Client: Which surface of the target does this nanobody cover? The target is Cx9C motif-containing protein 4, a mitochondrial protein from Pezizomycotina, possibly just one domain of it.

Target sequence: MALERDLQTDPPCHPRALTGITDCLTRNGFDEAKCTRYVDALYECCQAFYKKNGDEATTVSCPKASLLRLKMEQREKAKQ

Starting nanobody: EVQLVESGGGLVQAGGSLRLSCVASGIIIGRHILAWYRQPPGNERDWVATITPSGTKYADSVKGRFTVSRDNAKNTLYLQMNSLEPEDTATYYCWDILFGIWGQGTLVTVSS

Consultant: It covers a largely hydrophobic patch of helices and loops. The target's helices contribute Ala17, Leu18, Ile21, Thr22, Leu25, Glu32, Leu42, Tyr43, Leu67 and Lys71, and its loops add Phe30 and Val60 through Pro63. Numbering is sequential along each chain, without an antibody scheme. All structures and binding effects here are inferred by computation, not observed.

Client: What does Lys57→Gly do in the binder's CDR2?

Consultant: It is predicted to strengthen binding. Lysine lies against the target's Phe30, while glycine hardly reaches it, so the contacts don't explain the gain. This mutant becomes the current lead, against which a new replacement is judged.

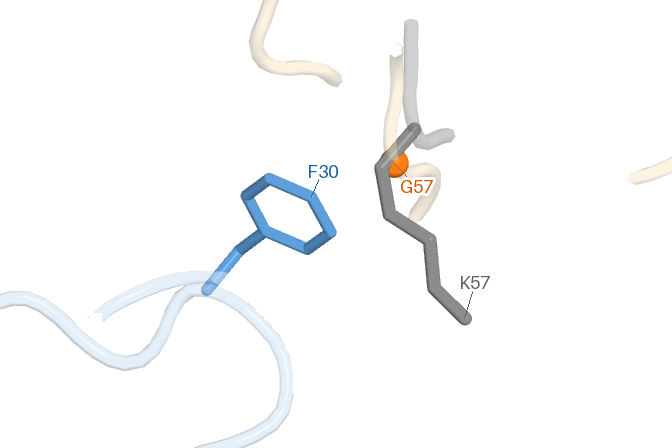
Lys57→Gly beside target Phe30, with the old side chain in gray, the new in orange and target residues in blue. In every panel, a dashed line is a polar contact in that particular model; only those that persist from model to model count as bonds in the text.

Client: And Ala35→His in CDR1?

Consultant: Predicted binding weakens sharply. Alanine only grazes the target's Glu32, whereas histidine presses against it. The binder's Ile97 gains target Val39, but its Phe99 loses target Ser61. The ring may be too bulky here, so alanine stays.

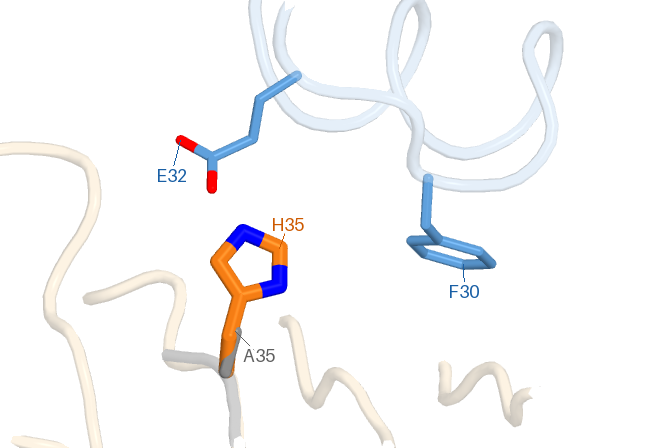
Ala35→His with target Phe30 and Glu32.

Client: What about Thr56→Val in CDR2?

Consultant: Predicted binding is essentially unchanged. Both side chains just brush the target's Phe30, and the binder's Ile33 loses contact with target Leu25. The threonine hydroxyl seems to contribute little, and the current lead stands.

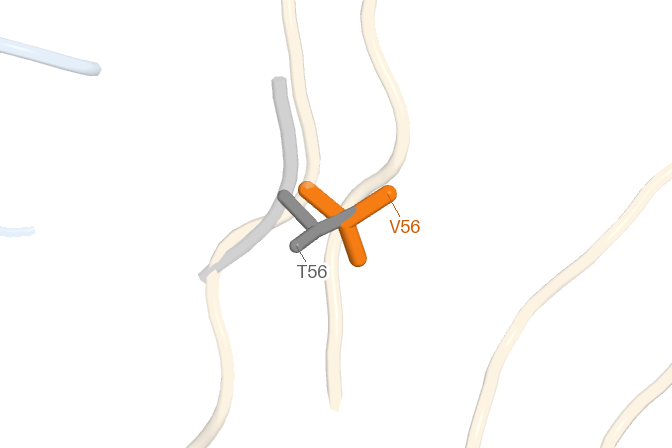
Thr56→Val, with no target residue near enough to draw.

Client: Suppose Ser54→Asn in CDR2 comes with Gly100→Asn in CDR3.

Consultant: The pair is predicted to weaken binding greatly. Asn54 settles against the target's Thr22, which serine scarcely reaches. Asn100 keeps glycine's backbone hydrogen bond to target Lys71 and also leans on that residue. However, the binder's Trp95 trades its hydrogen bond to target Glu32 for simple contact, and its Ile97 loses Glu32. That disturbance may be the cost, though neither replacement can be singled out, and neither is kept.

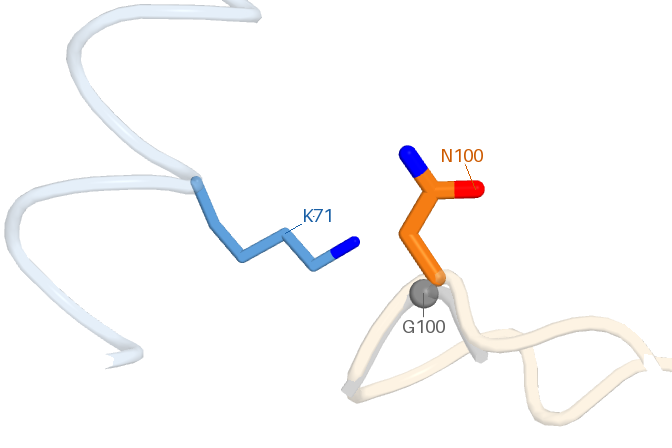
Gly100→Asn next to target Lys71.

Client: How does Thr56→Ala fare?

Consultant: It leaves predicted binding about the same. Alanine, like threonine, skims the target's Phe30, suggesting that this CDR2 position is peripheral. Threonine remains.

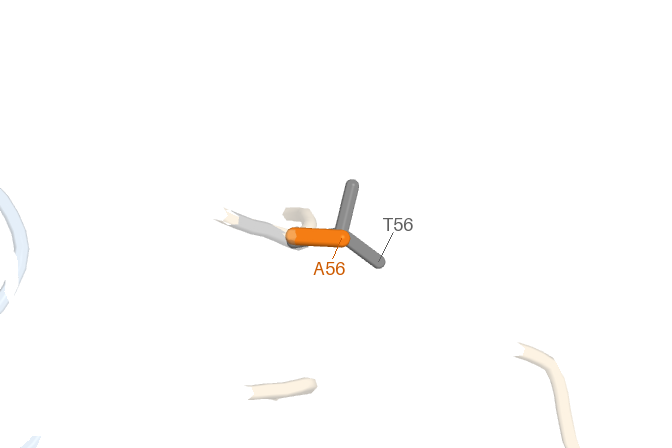
Thr56→Ala, with no target residue within drawing range.

Client: What of Gly57→Asp in CDR2 with Leu98→Thr in CDR3?

Consultant: Together they are predicted to weaken binding severely. Asp57 meets the target's Phe30, placing a charge against an aromatic ring. Leu98 nestles against target Ala17 and Leu42 and makes a backbone hydrogen bond to Tyr43, while threonine keeps only glancing contacts. The binder's His32 also loses its hydrogen bond to the target's Val60 backbone, and binder Ile33 loses target Leu25. Either replacement could be responsible, and both are dropped.

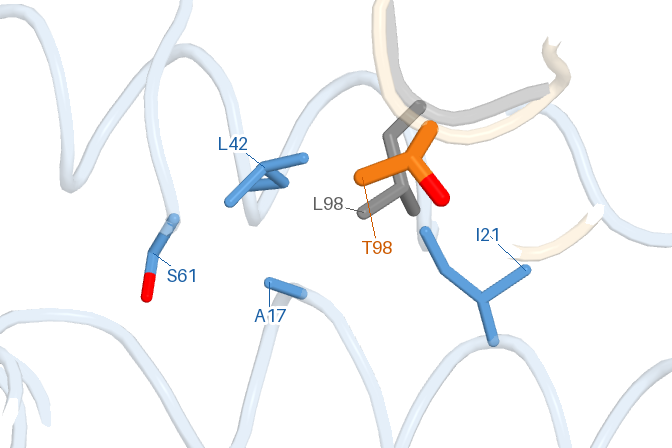
Leu98→Thr among target Ala17, Ile21, Leu42 and Ser61.

Client: And Arg31→Ser in CDR1 with Phe99→Lys in CDR3?

Consultant: This mutant is predicted to weaken binding substantially. Arg31 only brushes the target's Pro11, Leu18 and Val60, and serine brushes just Leu18. Phe99 rests on the target's Ser61, Cys62 and Pro63, whereas lysine contacts Val60 and hydrogen-bonds to the backbone of Thr59 and Cys62. Those bonds may be a poor substitute for a broad ring, although the serine's share is unknown. The current lead holds.

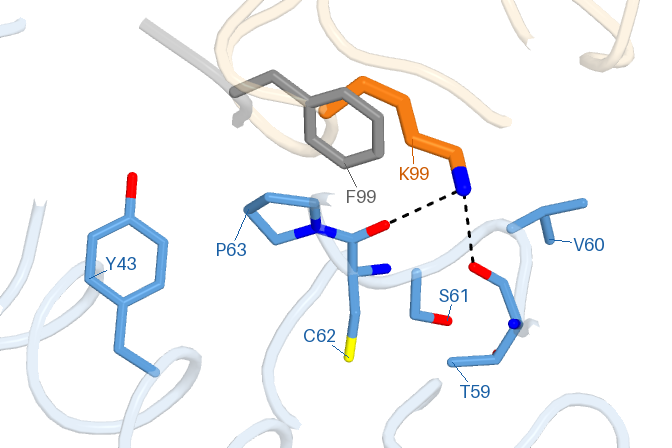
Phe99→Lys with target Tyr43 and the loop from Thr59 to Pro63.

Client: What happens with Leu98→Val alone?

Consultant: It is predicted to weaken binding. Valine retains the target's Leu42 and the backbone bond to Tyr43, but loses Ala17. Binder Ile28 gains target Val60 and binder Ile97 gains target Ile21 and Val39, while binder Phe99 loses target Ser61. A short side chain that branches near the backbone probably cannot reach far enough, so it is not adopted.

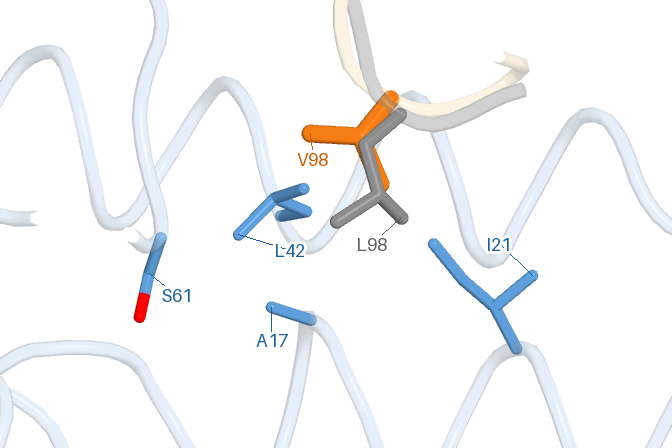
Leu98→Val amid target Ala17, Ile21, Leu42 and Ser61.

Client: And Leu98→Val combined with Ile28→Ser in CDR1?

Consultant: The combination is also predicted to weaken binding. Serine gives up isoleucine's faint contact with the target's Val60. Valine again loses target Ala17, while binder Ile97 picks up target Ile21 and Val39. The result resembles that of valine alone, so serine appears to add little. Neither is carried forward.

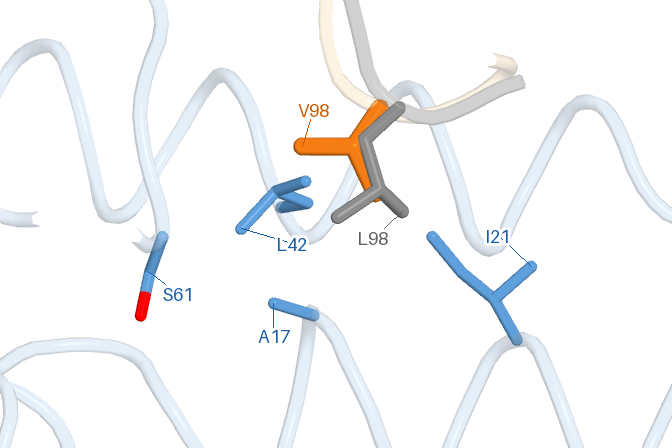
Leu98→Val in the double mutant, with target Ala17, Ile21, Leu42 and Ser61.

Client: How about Thr50→Val in CDR2 with Gly100→Gln in CDR3?

Consultant: Binding is predicted to weaken. Val50 lies against the target's Phe30, as threonine does. Gln100 keeps the backbone bond to target Lys71, adds a hydrogen bond to Glu32 and contacts Val39 and Lys71, while binder Trp95 fits closer to Glu32. These added contacts don't account for the loss, and the two replacements can't be separated. Both are set aside.

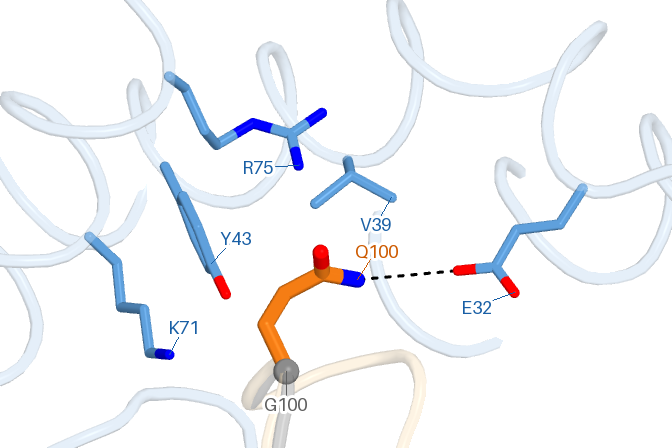
Gly100→Gln with target Glu32, Val39, Tyr43, Lys71 and Arg75.

Client: What does Ile28→Val with Leu98→Phe do?

Consultant: It makes no appreciable difference to predicted binding. Val28 sits closer to the target's Val60. Phe98 keeps leucine's contacts and extends to target Leu18 and Ile21, while binder Phe99 loses target Ser61. The site seems to accommodate a ring without rewarding it, and the current lead stays.

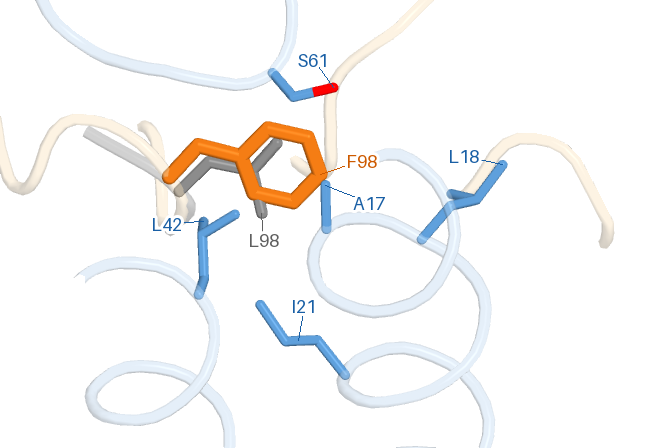
Leu98→Phe among target Ala17, Leu18, Ile21, Leu42 and Ser61.

Client: And Arg31→Leu with Ile33→His, both in CDR1?

Consultant: This pair is predicted to strengthen binding. Leu31 lacks even arginine's light target contacts. Ile33 lies against the target's Ile21 and Leu25, whereas histidine keeps Ile21 and hydrogen-bonds to Thr22. Binder Leu98 gains target Ile21 and Val39, though binder His32 loses its bond to target Val60 and binder Thr52 loses target Thr22. A polar partner for Thr22 is a plausible benefit, but the credit belongs to the pair, which joins Gly57 in the current lead.

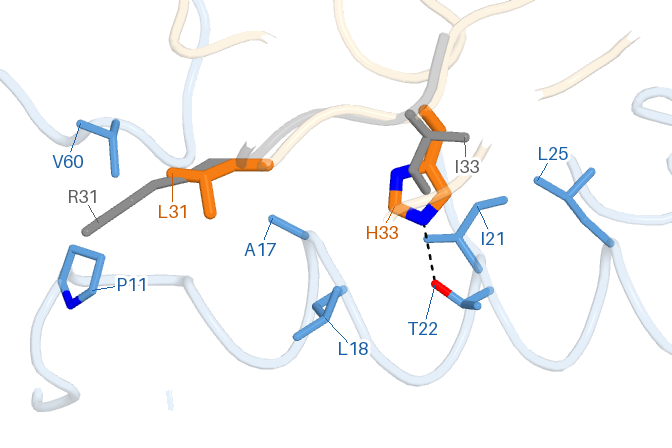
Ile33→His and Arg31→Leu with target Pro11, Ala17, Leu18, Ile21, Thr22, Leu25 and Val60.

Client: What about Phe99→Asp?

Consultant: It is predicted to weaken binding markedly. Aspartate leaves the target's Ser61, Cys62 and Pro63 for Leu67, and neighboring binder Leu98 loses target Ala17, Ile21 and Val39. New contacts from the binder's Leu31, His33 and Thr52 do not compensate. As with lysine, a charged side chain seems ill suited to covering this loop, so phenylalanine stays.

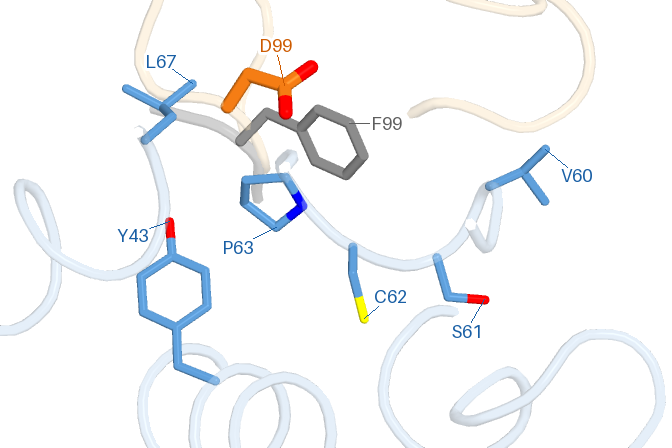
Phe99→Asp with target Tyr43, Val60 through Pro63, and Leu67.

Client: And Leu98→Asn?

Consultant: Predicted binding strengthens. Asparagine gives up leucine's hydrophobic contacts with the target's Ala17, Ile21, Val39 and Leu42, but hydrogen-bonds to the Ala17 backbone and preserves the backbone bond to Tyr43. Binder His33 engages target Thr22 more fully, including its backbone, and binder Ile28 meets target Val60. Reaching Ala17 may be what matters, since leucine, phenylalanine and asparagine do, while valine and threonine fall short. Asn98 enters the current lead.

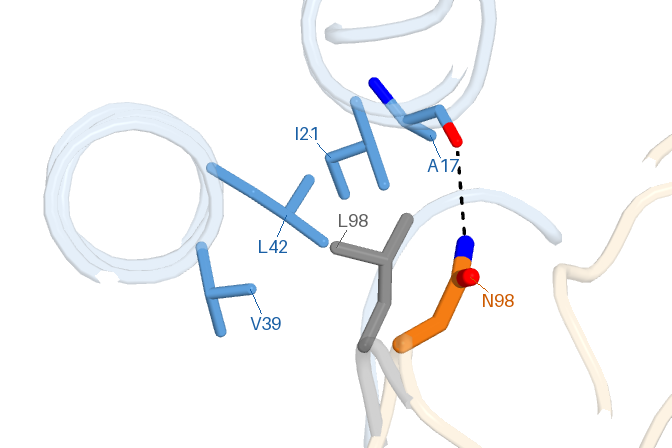
Leu98→Asn with target Ala17, Ile21, Val39 and Leu42.

Client: What does His32→Val do in CDR1?

Consultant: That replacement is predicted to weaken binding. Histidine now only grazes the target's Val60, and valine grazes Leu18 instead. Such light contacts don't explain the loss. Histidine is retained.

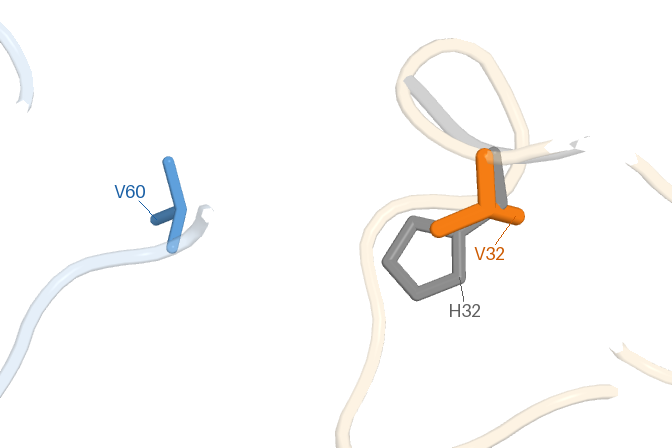
His32→Val near target Val60.

Client: And His33→Asp?

Consultant: Predicted binding holds about level. Aspartate preserves the hydrogen bonds to the target's Thr22 and the contact with Leu25, but loses Leu18 and Ile21. Binder Thr52 gains target Thr22 and binder Ile97 gains target Leu25, while binder Asn98 loses its bond to target Ala17. Bonding to Thr22 may matter more than the ring itself. His33 stays.

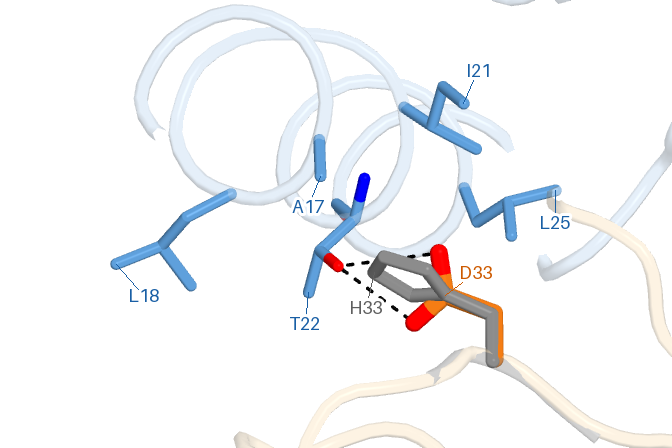
His33→Asp with target Ala17, Leu18, Ile21, Thr22 and Leu25.

Client: How does Ile28→Glu fare?

Consultant: There is no real change in predicted binding. Isoleucine rests against the target's Val60 and glutamate hardly reaches it, so this contact looks dispensable. The current lead is unchanged.

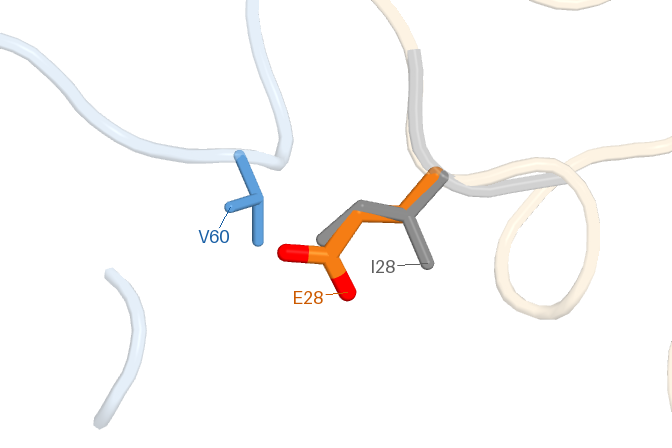
Ile28→Glu near target Val60.

Client: Which design comes out best overall?

Consultant: The one carrying Arg31→Leu, Ile33→His, Lys57→Gly and Leu98→Asn. It is predicted to bind far more strongly than the starting nanobody, and its interface is modelled with confidence.

Final nanobody: EVQLVESGGGLVQAGGSLRLSCVASGIIIGLHHLAWYRQPPGNERDWVATITPSGTGYADSVKGRFTVSRDNAKNTLYLQMNSLEPEDTATYYCWDINFGIWGQGTLVTVSS

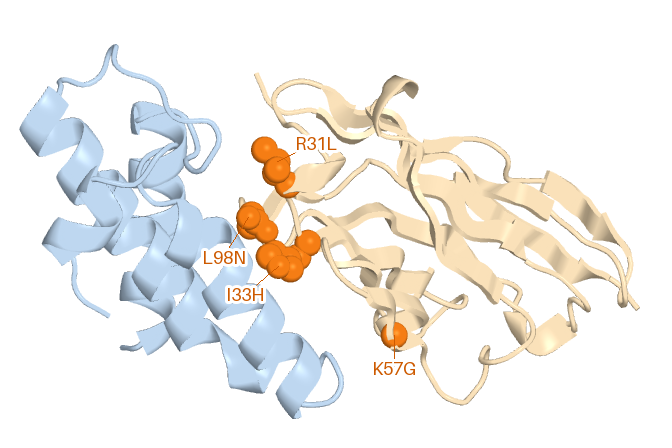
The whole final complex, with the target in pale blue, the binder in pale orange and side chains that differ from the start as orange spheres.

Client: So what does this target want from a binder?

Consultant: The predictions favor an aromatic ring at binder position 99, over the target's Ser61 to Pro63. At 98 they favor a side chain that reaches target Ala17, preferably asparagine bonding to its backbone. At 33 they favor a hydrogen-bond partner for target Thr22, either histidine or aspartate, in designs with Leu31. Glycine is preferred over lysine at 57, and histidine over valine at 32.

The best design also keeps binder Tyr37 and Trp95 bonded to target Glu32, binder Trp47, Thr50 and Thr52 around target Phe30, and binder Gly100 and Ile101 against target Lys71 and Leu67. Binder positions 28 and 56 look tolerant. The predictions argue against charge at 99, short branched residues at 98 and bulk at 35. They also caution against enlarging Gly100, though that evidence comes only from double mutants.